The target is a protein-tyrosine-phosphatase from Jeotgalibacillus, and the starting design is a 90-residue minibinder.

Target sequence: MTKNYQPLLDQHIWIGGANDAVEANTNEQIDIIFDLRSENQETNTPANRVHLPITDDAAHQDESVKQAVEKVKEAVDEKKKVYFHCSGGKNRTGTLAAALLLEYKKASTVDDAVEKAKAIRPAISPKPEMIDVLRRLYPTNA

Starting design: SRNRRKMERAVKKFKKTKNEKIIIRIARRLLRLLEKDPNRDSANFKQARRTIRNFLRIYGGGGGGRRSRRFFRSFLDDIEEVMDNVLDSQ

Structure prediction before any mutation:
């Protein structure tokens, strides 16, 4: 039946919320779980969890998204399976998902990338500040 | 439900408010509403309570350690997302 997490790139990248990380890890044999939350520390985290925070602080916001894109691309280049999430899989998860669709040339504009990410995971809803980040990081895709 | 409507109003105010003391007060109210709700044992409610408790542990004591303002606002996003999941599941 339908899982509450979704494939973003077949056989490489899955996305969802924090509640679904254990199920995704088990079902998809995830090599790395990127946790995009800033200070949320949970007990009993999987050994393959990597903390990769995306922040909303103006001074670090763009770099945090850019770094997250780079880390996911590194893992995929090494042929690793990746799951990434924030708390609900909506804002930061959606932002990174849209950025990766642009990086892998699966979308032509920022708006197109967000629309496609929402088609994959309807819960995705990047905040206006994150849309601004995407436009700054991908200015030729406007 | 009446409790759902109280949570909805609190979340709306939480999203609009910039004052940290008021934000912390709303977070405490949300925690109380989540704790008394008949659905309190669902996965979404448990996640929401854990997230809000962690937030309050770090920022709610008034005299806790000094925290970066950068992480305070990012944590608000976590609370908003878990509360949206609670409200969408009802």
């Amino acid at each position: 039946m339908t899982k509450n997490y979704q494939p973003l790139l077949d056989q490489h990248i899955w996305i969802g919320g924090a509640n679904d990380a254990v199920e995704a890890n088990t079902n998809e044999q995830i090599d790395i779980i990127f946790d995009l939350r800033s200070e949320n520390q949970e007990t009993n985290t999987p050994a393959n969890r990597v903390h990769l925070p995306i922040t909303d602080d103006a001074a670090h916001q763009d770099e945090s998204v850019k770094q997250a894109v780079e880390k996911v691309k590194e893992a995929v280049d090494e042929k690793k399976k990746v799951y990434f999430h924030c708390s609900g899989g909506k804002n930061r998860t959606g932002t990174l998902a849209a950025a990766l669709l642009l990086e892998y040339k699966k979308a032509s504009t920022v708006d197109d990338a967000v629309e496609k990410a929402k088609a994959i995971r309807p819960a995705i809803s990047p905040k206006p500040e994150m849309i601004d980040v995407l436009r700054r990081l991908y200015p030729t895709n406007a | 439900s009446r409790n759902r409507r109280k949570m909805e109003r609190a979340v709306k105010k939480f999203k609009k408010t910039k004052n940290e003391k008021i934000i912390i007060r709303i977070a405490r109210r949300l925690l109380r509403l989540l704790e008394k709700d008949p659905n309190r044992d669902s996965a979404n409610f448990k996640q929401a309570r854990r997230t809000i408790r962690n937030f309050l542990r770090i920022y709610g004591g008034g005299g806790g350690g000094r925290r970066s303002r950068r992480f305070f606002r990012s944590f608000l996003d976590d609370i908003e997302e878990v509360m949206d999941n609670v409200l969408d599941s009802q």

The binder's helix 4 lies along the target's C86–R92 segment, the phosphate-binding loop typical of this family, and reaches target D56 and K127. Helix 3 meets target N19 and the loop around E39. All structures and binding outcomes here are computed, not measured. Each round edits the parent sequence, the binder's best version so far, and is compared with it.

## Round 1: D78H

Binder D78 rests against target R37, hydrogen-bonds to S87 and forms a salt bridge with R92. Can you tell what D78H does to affinity?

Prediction: It lowers it sharply. No reliable bound pose emerges, probably because histidine is bulkier and lacks the negative charge that suits target R92.

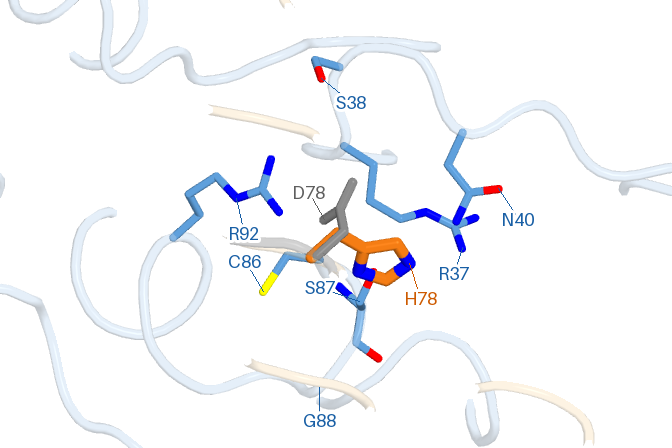
D78H laid onto the parent's pose near target R37, S87 and R92, with the old side chain gray, the new one orange and target residues blue. Dashes in these pictures mark polar contacts in a single prediction; the discussion ignores those that don't recur across predictions.

## Round 2: E81A

Binder E81 hydrogen-bonds to the backbone of target G88 and N91 and lies against G88 and K90. Is E81A favourable or unfavourable for binding?

Prediction: Strongly unfavourable, with no dependable pose. Backbone NH groups in such loops cradle anions, so the carboxylate may be mimicking phosphate, which alanine cannot do.

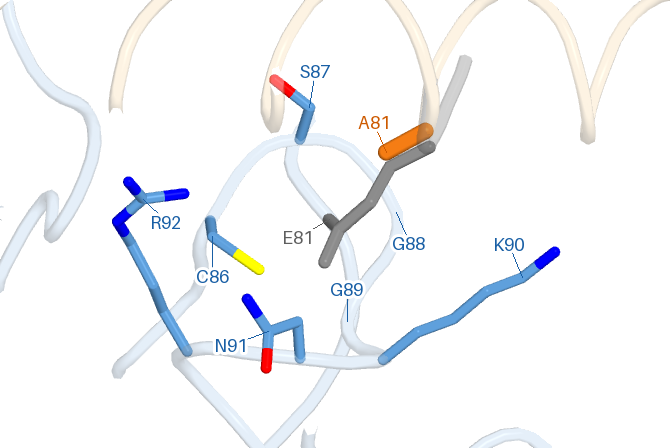
E81A beside target G88, K90 and N91.

## Round 3: E81D

E81D keeps the charge facing target G88 and N91 but shortens the side chain by one carbon. What does it do to affinity?

Prediction: It lowers it greatly, and the binder's placement becomes uncertain. Reach appears to matter as well as charge.

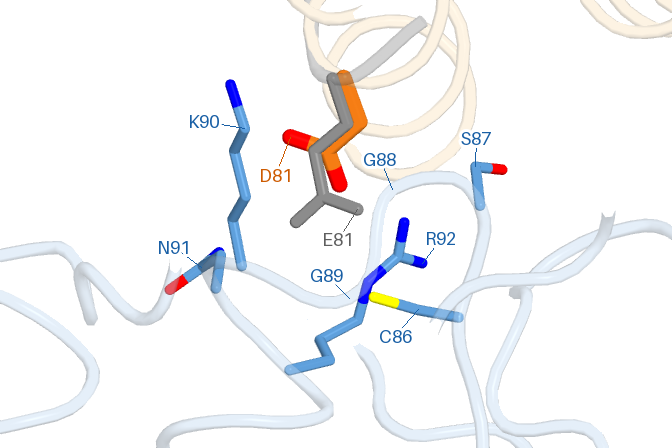
E81D beside the target's C86–R92 loop.

## Round 4: S74L

Binder S74 hydrogen-bonds to both the backbone and side chain of target D56. With S74L, would the binder hold on more firmly?

Prediction: No, far less firmly. The complex has no convincing pose, perhaps because leucine brings greasy bulk to a spot that needs hydrogen bonds.

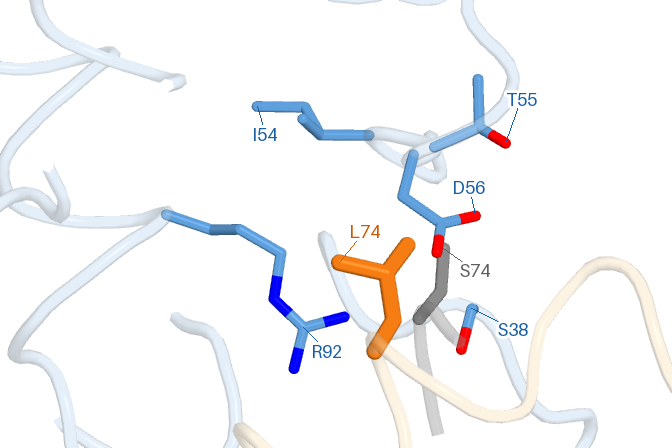
S74L near target S38, T55 and D56.

## Round 5: I58G

Binder I58, in helix 3, only grazes target E39. How does I58G affect affinity?

Prediction: It lowers it. G58 makes no lasting target contact. So little contact is lost that the cause may instead be glycine's tendency to loosen helices.

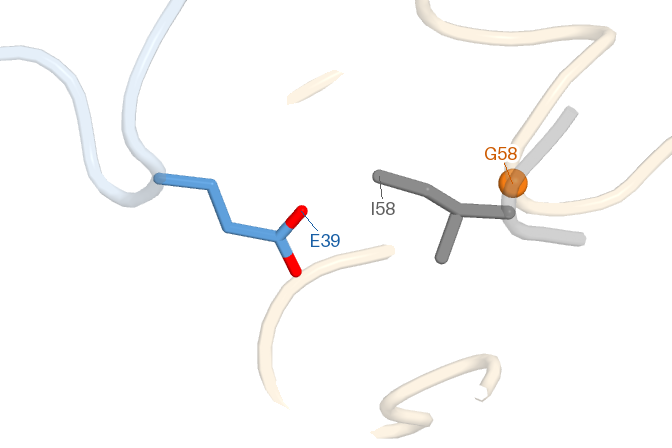
I58G near target E39.

## Round 6: S74D

S74D puts an acid in place of the serine that hydrogen-bonds to target D56. Is that favourable or unfavourable?

Prediction: Favourable. D74 still bonds to the backbone of target D56 and now nestles against S38 and T55, hydrogen-bonding to both. Binder R73 gains a salt bridge with target D56, while binder D77 and D78 lose some packing against target arginines. The hydroxyls of target S38 and T55 likely suit a carboxylate, as they would not suit leucine. S74D joins the parent sequence.

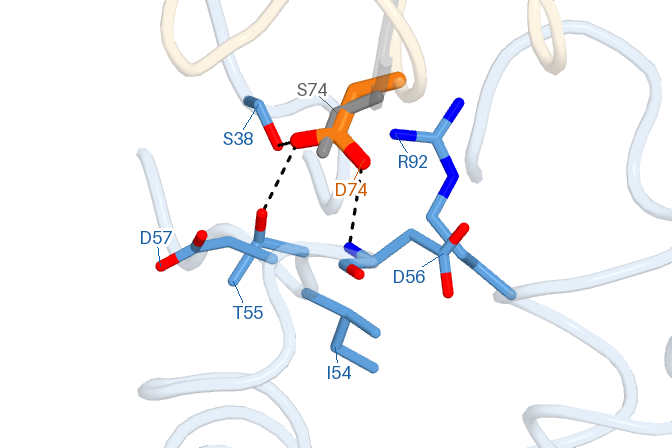
S74D among target S38, T55 and D56.

## Round 7: E81N and D84N

Binder E81 now bonds to the backbone of target G88, G89 and N91, and binder D84 pairs with target K90. What does making both asparagine do to affinity?

Prediction: It lowers it steeply, leaving no trustworthy pose. Earlier rounds make position 81 a suspect, but the two lost charges cannot be judged separately.

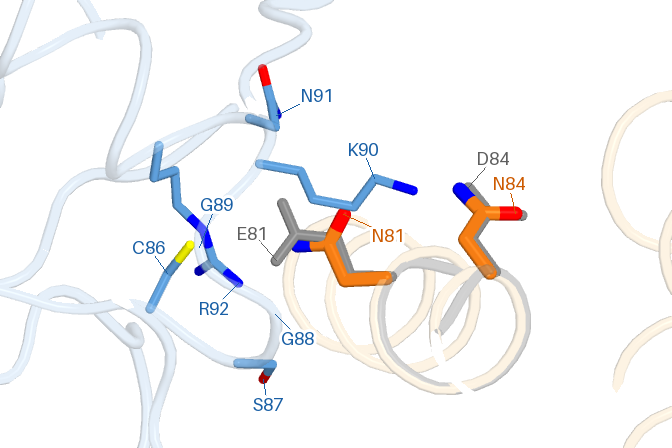
E81N and D84N laid onto the parent's pose by target G88, K90 and N91.

## Round 8: D77E

Binder D77 hydrogen-bonds to target N91 and forms salt bridges with R92 and K127. Would D77E give a firmer hold?

Prediction: No, a weaker one. E77 keeps its bonds to target N91 and K127 but merely packs against R92. Helix 3 gains hydrogen bonds, yet binder D74 comes close to the like-charged target D56. The longer acid probably fits less well between the two positive partners.

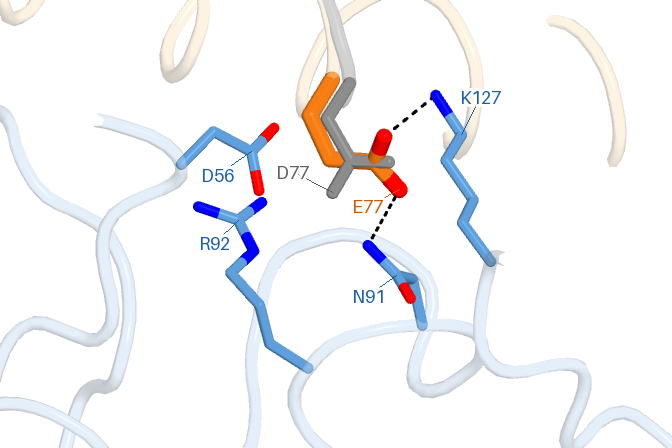
D77E among target N91, R92 and K127.

## Round 9: Q47S and D78K

Binder Q47 hydrogen-bonds to target N19 and the S87 backbone. Binder D78 bonds to target Q41, S87 and R92. What would you expect Q47S with D78K to do to affinity?

Prediction: A large drop, with no settled pose. Lysine probably repels target R92, though Q47S may contribute too.

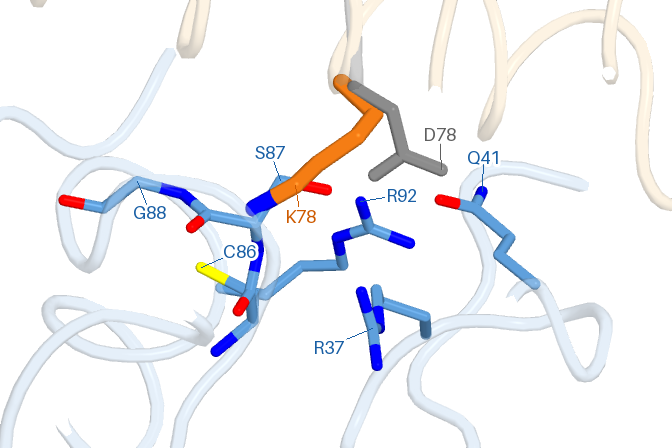
D78K laid onto the parent's pose near target Q41, S87 and R92.

## Round 10: E81D

E81D returns, now in a parent sequence carrying D74, where E81 bonds to the backbone of target G88, G89 and N91. Is it favourable here?

Prediction: Unfavourable, though less severely than before. D81 keeps those bonds and adds the backbone of target K90, while binder V82 and N85 gain contacts with the same loop. The contacts do not explain the loss; perhaps the shorter acid draws the helix in at some cost.

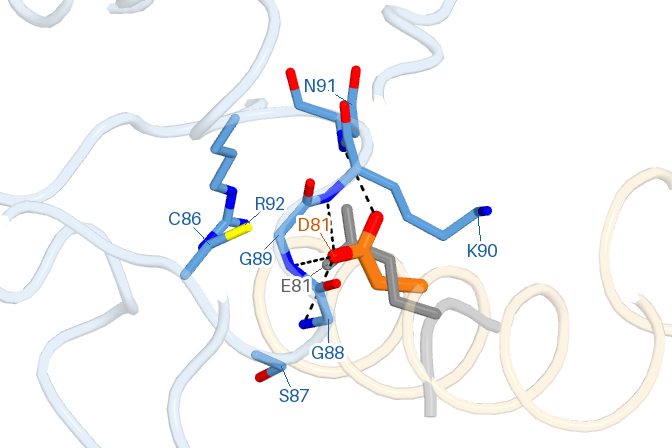
E81D beside target G88, G89, K90 and N91.

## Round 11: S68R and R70E

Binder S68, in a loop, brushes target E39, and binder R70 brushes target H60. What do S68R and R70E together do to affinity?

Prediction: They lower it. R68 finds no stable partner, and E70 sits near target D57. Repulsion between those acids is plausible, although neither edit is tested alone.

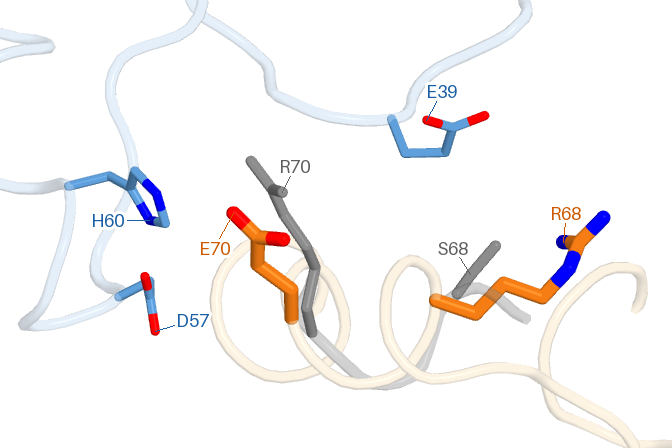
S68R and R70E near target E39, D57 and H60.

## Round 12: Q47L

Binder Q47 lies against target N19, hydrogen-bonding to it and to the S87 backbone. With Q47L, would the binder grip more firmly?

Prediction: No, about as firmly as before. L47 packs against target A18 and N19, and binder R70 gains a hydrogen bond to target H60. These contacts may offset the lost bonds. The parent sequence keeps Q47.

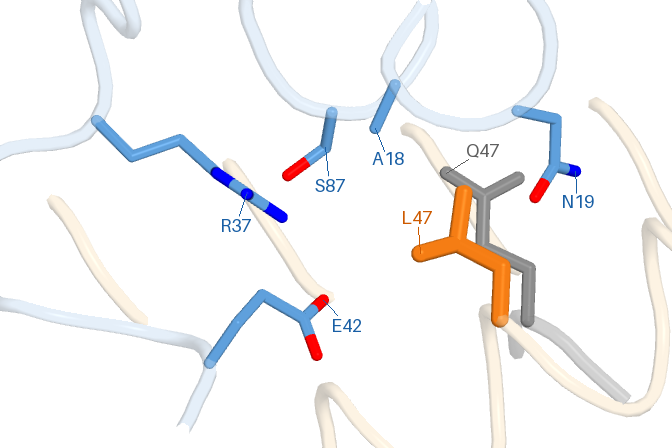
Q47L near target A18, N19 and S87.

## Round 13: A43K and Q47L

Binder A43 makes only glancing contact with target N19, to which Q47 hydrogen-bonds. Can you tell what A43K with Q47L does to affinity?

Prediction: It raises it. K43 hydrogen-bonds with target N19, and both new residues pack against it. Since Q47L alone looks neutral, lysine probably supplies the gain, its long chain covering more of N19 than alanine can. Both edits are carried forward.

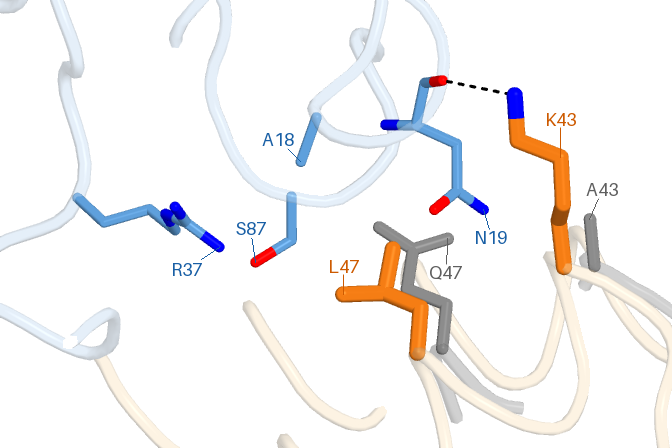
A43K and Q47L near target A18 and N19.

## Round 14: T51V and E81N

Binder T51 has no regular target contact, while E81 bonds to the backbone of target G88 and N91. Is T51V with E81N favourable or unfavourable?

Prediction: Very unfavourable, with no reliable pose. The effect of T51V is unknown, but a shorter, uncharged residue at 81 fits the earlier losses there.

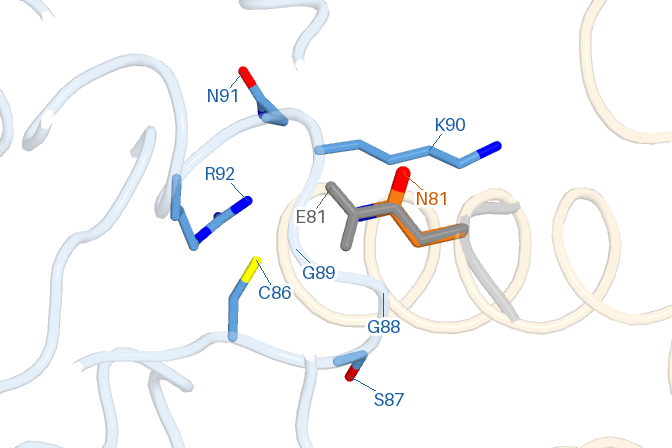
E81N laid onto the parent's pose at the target's C86–R92 loop.

## Round 15: N54R and D78V

Binder N54 skims target Q41, and binder D78 hydrogen-bonds to and rests on target S87. What do N54R and D78V do to affinity?

Prediction: They lower it sharply, and the pose becomes uncertain. Valine, like histidine and lysine, removes the carboxylate at 78, a likely cause, though N54R may share the blame.

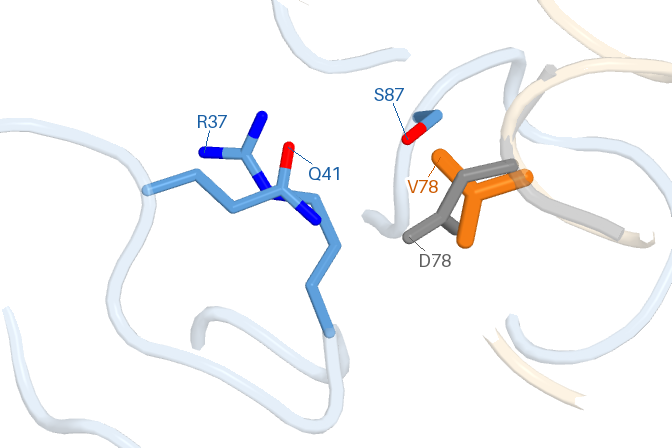
D78V laid onto the parent's pose near target R37, Q41 and S87.

## Round 16: N54F and F71I

Binder N54 has little contact with target Q41, while binder F71 lies against target S38 and E39. Would N54F with F71I give a firmer hold?

Prediction: Yes, firmer. F54 packs against target E39 and Q41, and I71 keeps the contacts with S38 and E39. Salt bridges from binder R73 to target E129 and binder D84 to target K90 disappear. Better nonpolar cover of the E39 loop may outweigh that, but neither edit can be credited alone. Both enter the parent sequence.

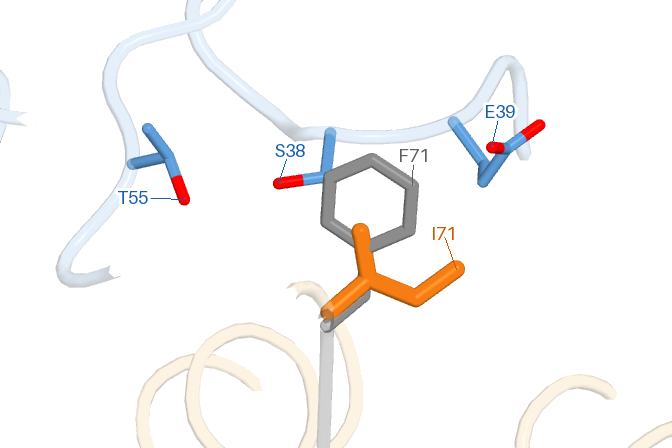
F71I beside target S38, E39 and T55.

## Round 17: L47Q

Binder L47 rests on target A18 and N19. How does restoring glutamine with L47Q affect affinity?

Prediction: It holds about steady. Q47 regains its hydrogen bonds to target N19 and the S87 backbone, and binder R50 also bonds to N19. Polar bonding and nonpolar packing again seem interchangeable here. L47 stays.

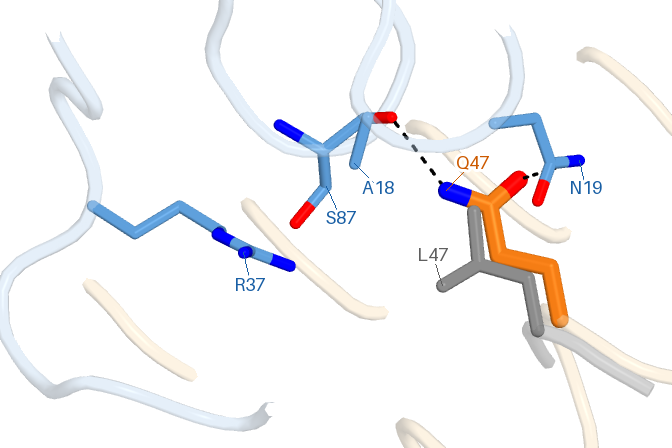
L47Q near target A18, N19 and S87.

## What this target wants

The best design comes from round 16 and carries A43K, Q47L, N54F, F71I and S74D. It has a confidently modelled interface and is predicted to bind far better than the start.

Final design: SRNRRKMERAVKKFKKTKNEKIIIRIARRLLRLLEKDPNRDSKNFKLARRTIRFFLRIYGGGGGGRRSRRIFRDFLDDIEEVMDNVLDSQ

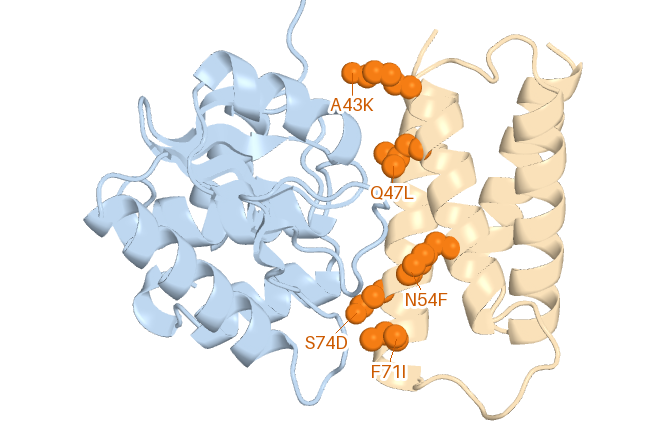
The final complex, with the target pale blue, the binder pale orange and side chains that differ from the start as orange spheres.

The predictions favor precisely sized acids on binder helix 4: E81 at the backbone of the target's G88–N91 stretch, D78 at target S87 and R92, D77 between target R92 and K127, and D74 at target S38 and T55. Around this core they favor binder K43, which lies on target N19 and in the final model pairs with D20, and the combination of binder F54 and I71 over the target's E39 loop. Binder position 47 accepts leucine or glutamine.

On the binder, the predictions argue against removing the charge at 78 or 81, shortening 81, lengthening 77, and placing leucine at 74 or glycine at 58. Less certainly, they also disfavor an acid at 70, close to target D57.